# Side-chain replacements in a nanobody against TsaE

The target is the tRNA threonylcarbamoyladenosine biosynthesis protein TsaE from Gammaproteobacteria.

Target sequence: MKKYLPSTEATEQFGAALWTLLPEKGVIFLQGDLGMGKTTLVRGFLRASGFKGAVKSPTFTLVEEYTLGERKIFHFDLYRLNDPEELEWIGIRDYFEQNCLCFIEWAERGTGFLPQPELIISLTAEGLGRNIRFNTVSHD

Starting nanobody, numbered sequentially like the target: QVQLVESGGGLVQAGGSLRLSCAASGFTDELAILAWYRQAPGKEREWVAAILPSVGLTKYADSVKGRFTISRDNAKNTVYLQMNSLKPEDTAVYYCYVYDDTDYWGQGTQVTVSA

Predicted starting complex, target first:
């Protein structure tokens, strides 16, 4: 199942539409090469959820935290992870135990140390735009 | 062009039930997002429920969880909102919404819940 997103604005708008559907708690993997719009999608989601602050790419910080009242959203980027065991050192399990929704970019870099995601969202290039695709974990 | 026609609104006593329908046509995307919004007098439009049928995702606003159910009949291209245990606070104009590359809105159907 896929959808064509012709622009950065379309990617952000689709992310905004998703805030009504994504679970309040759990883990979502974001797949795609650098520059495919993963952070743009998260930005759209956060704006629609009511977050007013800056939305920054977590590529260099590993994680960005967003507070929405009593709920938290964490956005991880594991691109720069050298060894999956580094996730143990930062206490990543404490993040997953909270009442939060976690977006994880480059989750394959953390193999063995991440929970099973609720949903996998993939972005791939097509011409000047992107294709977005959804895979549920409960669907084989 | 996406076209949305709501029906099923009306007057109902508190505690009653009502089913809204939205005949939706013209969207081409398997990942179209379908939803219901509502707007009470003097308030901003608020989200009520959403469904992404191709993936099987549904979600509800806290104020309607356990009372409202969104569903889709793929054969009829129709989105439903089953509203049970209605309260006067549910009185509003209810709008069908589809996201398919952009936002599409229906004209709305009035739901009035009397005490």
């Amino acid at each position: 199942m896929k959808k064509y997103l012709p622009s950065t604005e379309a990617t952000e708008q689709f992310g905004a539409a998703l805030w009504t559907l994504l679970p309040e708690k759990g883990v979502i993997f974001l797949q795609g090469d650098l520059g495919m719009g993963k952070t743009t999608l998260v930005r759209g989601f956060l704006r629609a959820s009511g977050f007013k602050g800056a939305v920054k790419s977590p590529t260099f910080t590993l994680v960005e935290e967003y507070t929405l009242g009593e709920r938290k959203i964490f956005h991880f980027d594991l691109y720069r992870l050298n060894d999956p065991e580094e996730l143990e050192w930062i206490g990543i399990r404490d993040y997953f135990e909270q009442n939060c929704l976690c977006f994880i970019e480059w989750a394959e870099r953390g193999t063995g140390f991440l929970p099973q995601p609720e949903l996998i969202i993939s972005l791939t290039a097509e011409g000047l735009g992107r294709n977005i695709r959804f895979n549920t974990v409960s669907h084989d | 062009q996406v076209q949305l026609v709501e029906s099923g609104g009306g007057l109902v006593q508190a505690g009653g039930s009502l089913r809204l329908s939205c005949a939706a046509s013209g969207f081409t995307d398997e990942l179209a997002i379908l939803a219901w919004y509502r707007q009470a007098p003097g308030k901003e439009r608020e989200w009520v429920a959403a469904i992404l049928p191709s993936v099987g995702l549904t979600k509800y606003a806290d104020s309607v969880k356990g009372r409202f159910t969104i569903s889709r009949d793929n054969a009829k291209n129709t989105v439903y909102l089953q509203m049970n245990s209605l309260k006067p606070e549910d009185t509003a104009v209810y709008y069908c919404y589809v996201y398919d590359d952009t936002d599409y809105w229906g004209q709305g159907t009035q739901v009035t819940v009397s005490a």

All structures and binding outcomes here are computed, not measured.

## Design 1: I33→V

Problem: Could I33→V in CDR1 boost predicted binding?

Solution: No, it likely reduces binding, and the starting design remains the running best. The binder's I33 rests against the target's helical F14, A17 and L21. The variant cannot be placed reliably; valine, one carbon shorter, may underfill this hydrophobic patch.

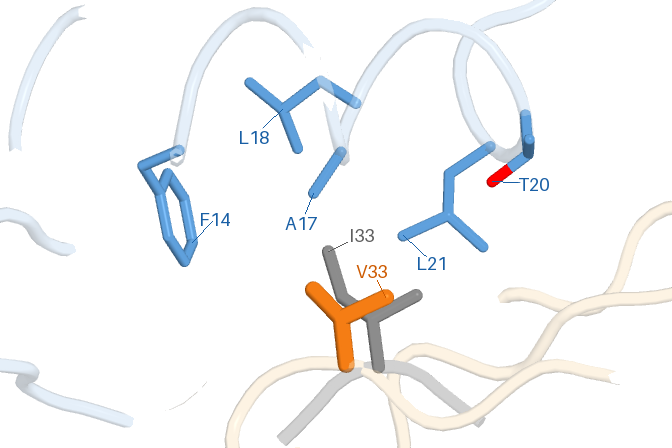
I33→V near target F14, A17 and L21, with the old side chain gray, the new one orange and target residues blue. Only one of the repeated predictions is pictured each time, with dashes for its possible hydrogen bonds; the description keeps to bonds found in a majority of the models.

## Design 2: D29→E

Problem: What does D29→E in CDR1 do to predicted affinity?

Solution: It lowers it, and is dropped. D29 lies against the target's K3 and forms a salt bridge with it. Glutamate keeps the charge, yet the binding mode becomes uncertain, suggesting that length matters too.

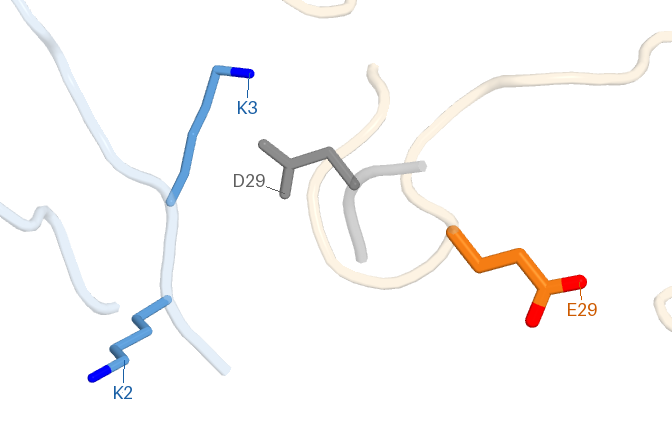
D29→E, overlaid on the earlier pose, near target K2 and K3.

## Design 3: D100→E

Problem: D100→E in CDR3 would impair recognition of the target. True?

Solution: Not true; recognition is predicted to improve, making this the running best. Position 100 trades its salt bridge with target K3 for a backbone hydrogen bond to that strand residue. The binder's D101 also loses its K3 bridge, while its D62 is no longer near the like-charged target E24. The hydrogen bond or the eased repulsion may outweigh the lost bridges.

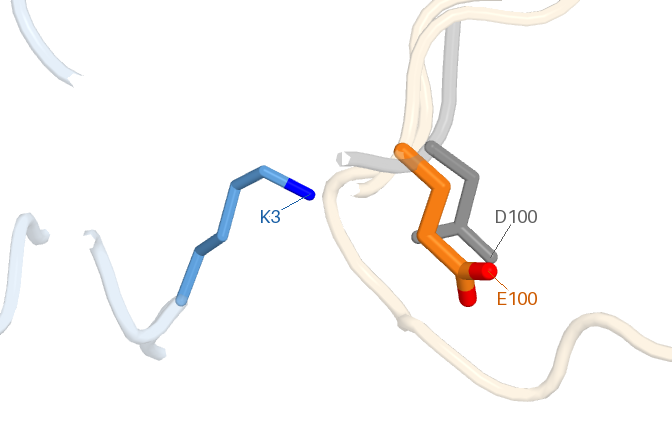
D100→E beside target K3.

## Design 4: Y99→F

Problem: Could Y99→F in CDR3 strengthen predicted binding?

Solution: Yes, it likely strengthens it greatly, and is carried forward. Tyrosine meets the target's Q13, F14 and A17; phenylalanine keeps these and adds L5. Shedding the hydroxyl plausibly suits this largely nonpolar site. Elsewhere, binder L57 reaches target L21, D29 loosens its packing against target K3, and D62 again nears target E24.

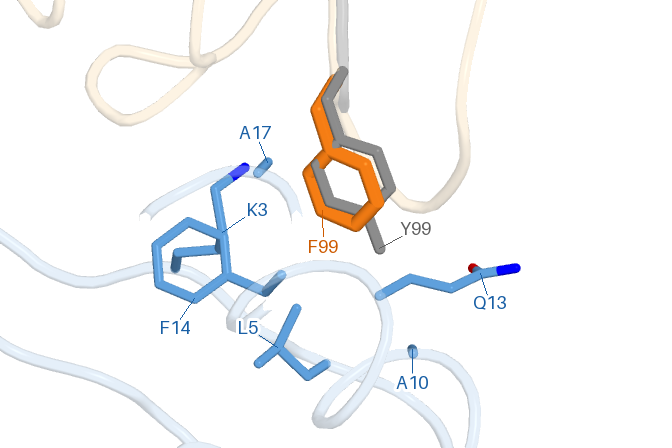
Y99→F among target L5, Q13, F14 and A17.

## Design 5: E30→S + V55→R

Problem: What does E30→S + V55→R do to predicted affinity?

Solution: It lowers it sharply, and both are dropped. E30 in CDR1 only grazes target M1, while V55 in CDR2 contacts target F134 and T136. No dependable complex emerges. A bulky, charged arginine may suit that spot poorly, but the two effects cannot be separated.

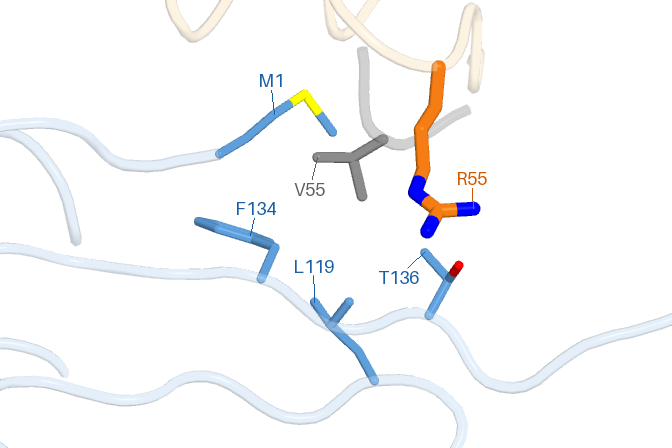
V55→R, overlaid on the earlier pose, near target F134 and T136.

## Design 6: L52→M

Problem: L52→M in CDR2 would impair recognition. True?

Solution: Not true; predicted recognition stays steady, and the running best keeps leucine. Both side chains contact the target's L21 and F134. Methionine also reaches F14, and binder D29 settles back against target K3, without clear benefit. A flexible hydrophobic chain seems an adequate substitute.

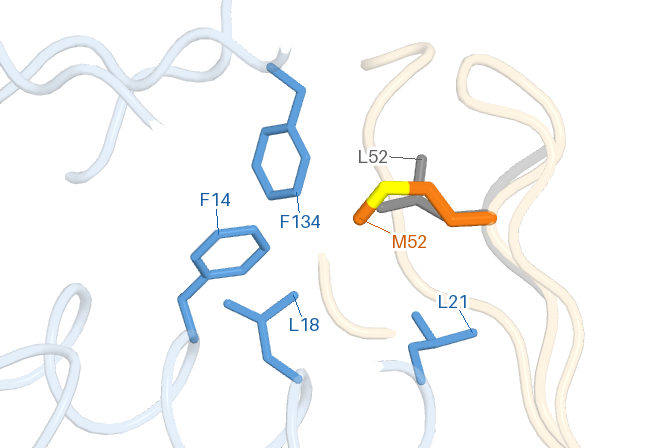
L52→M among target F14, L21 and F134.

## Design 7: A50→Y + I51→L

Problem: Could A50→Y + I51→L in CDR2 boost predicted binding?

Solution: No, it likely reduces binding severely, so neither is kept. A50 nestles against target T20 and L21, whereas I51 merely brushes L21. The variant's placement is unreliable. Tyrosine may be too large for alanine's space, though I51→L could contribute.

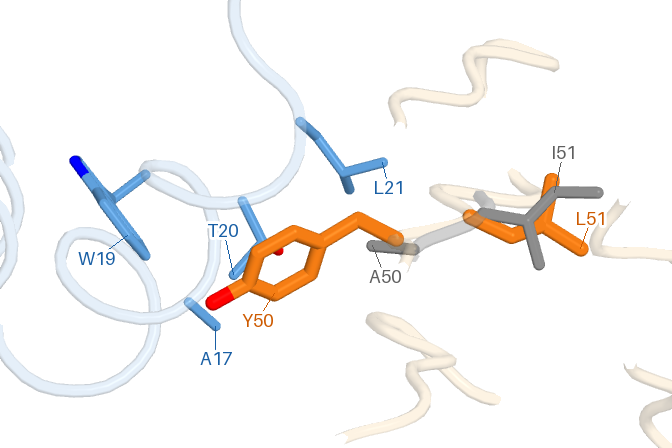
A50→Y + I51→L, overlaid on the earlier pose, near target T20 and L21.

## Design 8: L52→N

Problem: What does L52→N do to predicted affinity?

Solution: It lowers it steeply, and leucine stays. The model no longer settles on a binding mode. Asparagine approaches leucine in size, but its polar amide is probably a poor partner for the target's L21 and F134, which both leucine and methionine cover.

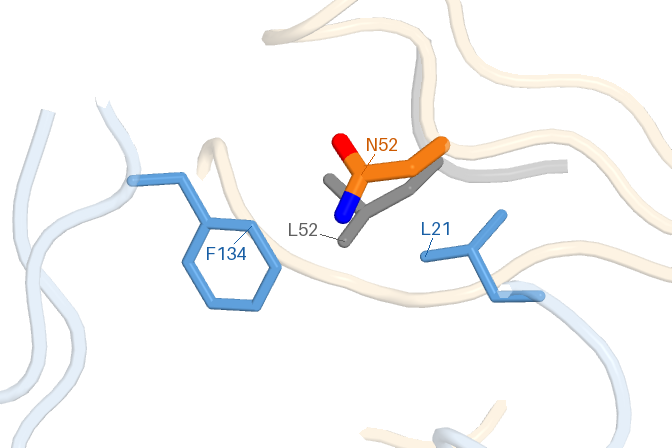
L52→N beside target L21 and F134.

## Design 9: L31→V + T58→R

Problem: L31→V + T58→R would impair recognition. True?

Solution: True; predicted recognition is badly impaired, and both are discarded. L31 in CDR1 contacts target M1, K2, K3 and F134 and makes a backbone hydrogen bond to K3. T58 in CDR2 only skims target L21. With the variant's position uncertain, shortening the well-connected leucine is a plausible cause, but so is adding arginine.

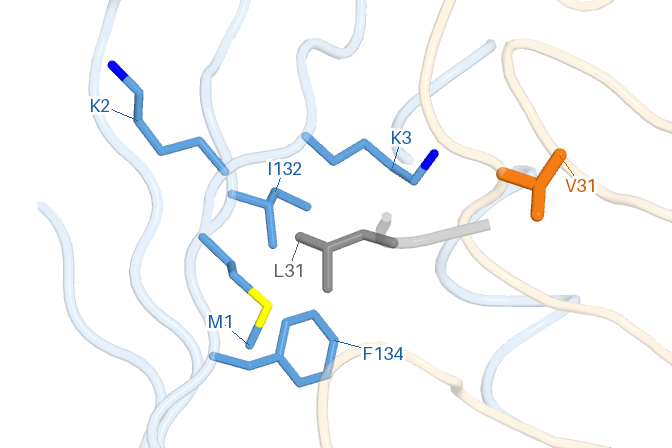
L31→V, overlaid on the earlier pose, near target M1, K2, K3 and F134.

## Design 10: L57→I

Problem: Could L57→I in CDR2 strengthen predicted binding?

Solution: No, it likely weakens it greatly, and is dropped. L57 leans on target L21, while the isoleucine variant has no trustworthy placement. That modest contact hardly explains so large a loss; branching nearer the backbone might disturb the loop.

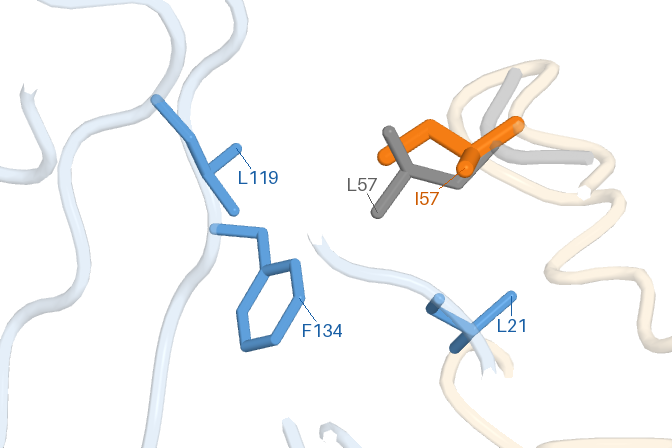
L57→I near target L21, L119 and F134.

## Design 11: D29→K

Problem: What does D29→K do to predicted affinity?

Solution: It lowers it drastically, so aspartate stays. Lysine puts a positive charge where D29 pairs with the target's positive K3, and no convincing complex results. Together with the milder loss from glutamate, this suggests that the site prefers a short acidic side chain.

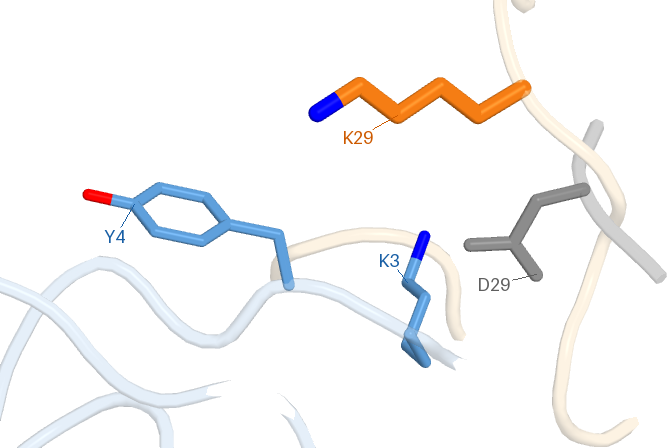
D29→K beside target K3 and Y4.

## Design 12: A32→D + T102→Q

Problem: A32→D + T102→Q would impair recognition. True?

Solution: True; predicted recognition is impaired, and neither is kept. Position 32 in CDR1 goes from grazing target K3 to forming a salt bridge with it, while 102 in CDR3 remains marginal to target Q13. The binder's D29 and F99 gain contact with K3, and its D101 with target P6. However, binder F99 leaves target A17 and binder L57 leaves target L21. Lost helix packing may outweigh the new bridge, though neither replacement is isolated.

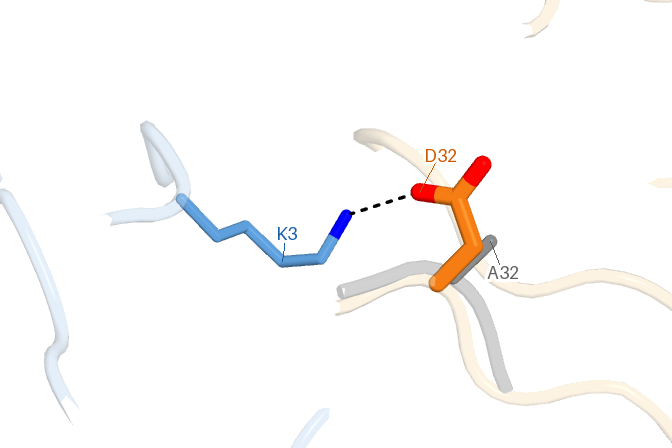
A32→D beside target K3.

## Design 13: E30→S + D101→M

Problem: Could E30→S + D101→M boost predicted binding?

Solution: No, it likely reduces binding heavily, and both are dropped. E30 and CDR3's D101 have only fleeting contact with target M1 and A10, respectively, which does not explain why the modelled complex becomes unreliable. E30→S also appears in design 5, making it suspect, but it is never tested alone.

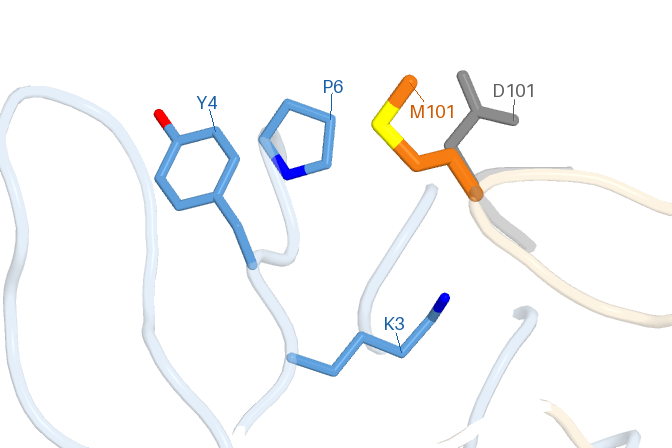
D101→M near target K3, Y4 and P6.

## Design 14: S54→F

Problem: What does S54→F in CDR2 do to predicted affinity?

Solution: It lowers it greatly, so serine stays. Both side chains touch target M1, and binder F99 gains contact with target K3. These contacts do not account for the loss; a large ring may simply fit poorly beside the target's N-terminus.

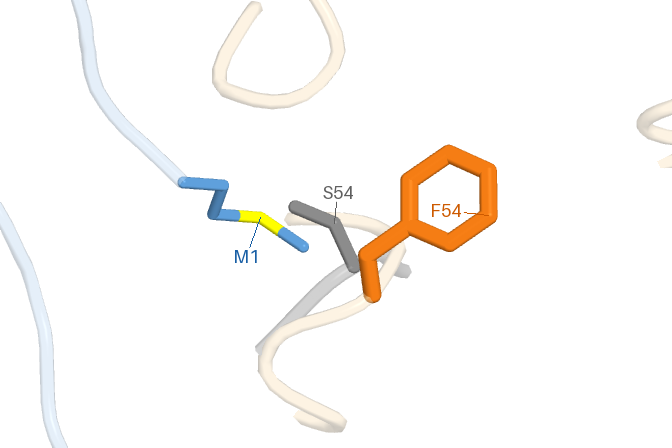
S54→F beside target M1.

## Design 15: L52→V

Problem: L52→V would impair recognition. True?

Solution: True; predicted recognition suffers severely, and the running best is unchanged. The variant cannot be positioned with confidence. Valine is hydrophobic but may be too short to span the target's L21 and F134. The methionine, asparagine and valine results together suggest a need for both reach and nonpolar character.

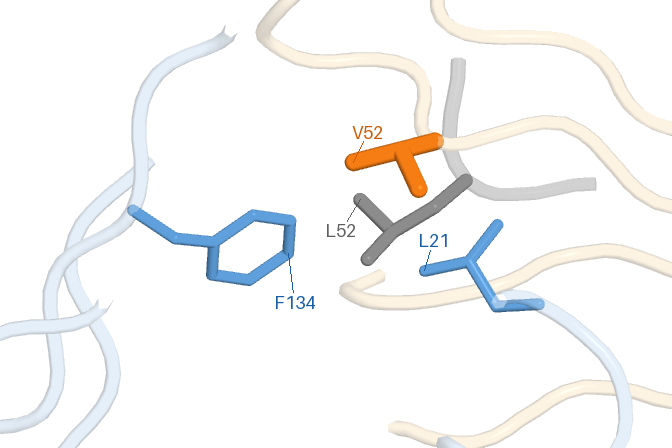
L52→V beside target L21 and F134.

## Design 16: V55→L + T58→D

Problem: Could V55→L + T58→D in CDR2 strengthen predicted binding?

Solution: Yes, it likely does, and the pair joins the running best. L55 keeps valine's contact with target F134 but not T136. D58, like threonine, only brushes target L21, and binder L57 loses its contact with that residue. The contacts do not explain the gain. Leucine may fit F134 better, or the added negative charge may help; neither can take the credit alone.

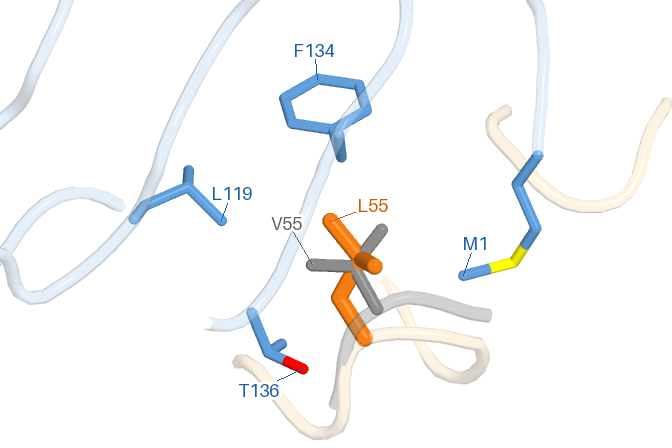
V55→L near target F134 and T136.

## Design 17: E30→D

Problem: What does E30→D do to predicted affinity?

Solution: Nothing meaningful; it holds steady, and glutamate stays. Either acid makes only glancing contact with target M1, so length seems unimportant here. Whether the charge matters remains open.

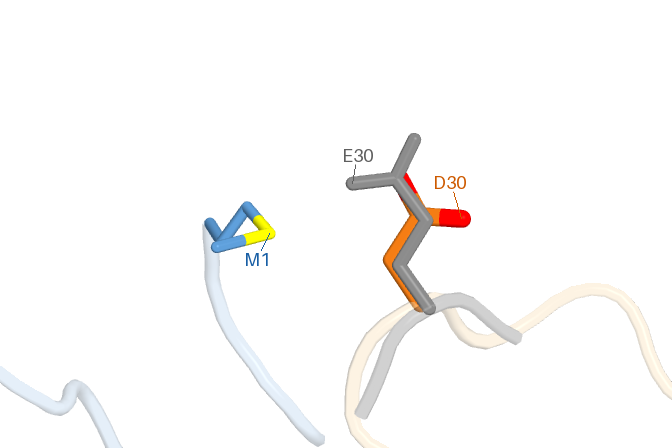
E30→D beside target M1.

## Design 18: E100→V

Problem: E100→V would impair recognition. True?

Solution: Not true; predicted recognition stays steady, and the running best keeps glutamate. Valine retains the backbone hydrogen bond to target K3. Since the original aspartate lacks this bond and fares worse than glutamate, backbone pairing probably matters more here than charge.

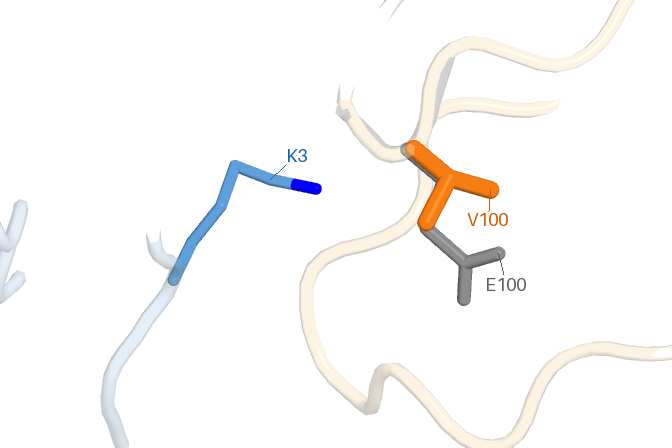
E100→V beside target K3.

## What this target wants

The best design overall is design 16, carrying V55→L + T58→D + Y99→F + D100→E. Its interface is modelled with confidence, and it is predicted to bind far better than the starting nanobody.

Final sequence: QVQLVESGGGLVQAGGSLRLSCAASGFTDELAILAWYRQAPGKEREWVAAILPSLGLDKYADSVKGRFTISRDNAKNTVYLQMNSLKPEDTAVYYCYVFEDTDYWGQGTQVTVSA

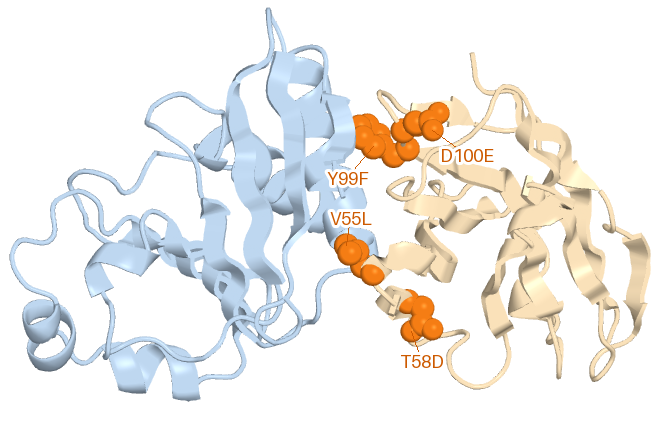
The final complex, with the target pale blue, the binder pale orange and side chains that differ from the start as orange spheres.

The predictions favor well-fitted hydrophobic side chains against the target's helix. The binder's F99, the source of the largest gain, covers target Q13, F14 and A17 along with the strand residue L5, and its I33 meets F14, A17, L18 and L21. Binder W47, A50 and K59 cover the target's W19–L21 stretch, with K59 hydrogen bonding to the backbone of W19 and L22. Position 52 favors leucine or methionine against target L21, while L55 supplies a nonpolar partner for target F134.

Along the target's N-terminal strand, the predictions favor backbone hydrogen bonds from binder L31 and position 100 to K3, plus a salt bridge from a short acid at 29. Glutamate and valine serve about equally at 100, and either acid serves at 30.

They disfavor shortening binder positions 33 or 52 to valine, a polar amide at 52, a longer or positive residue at 29, phenylalanine at 54 and isoleucine at 57. Tyrosine at 50, valine at 31, serine at 30 and arginine at 55 or 58 also warrant caution, though they fare badly only in paired replacements. Extra salt bridges to target K3 do not by themselves promise stronger predicted binding.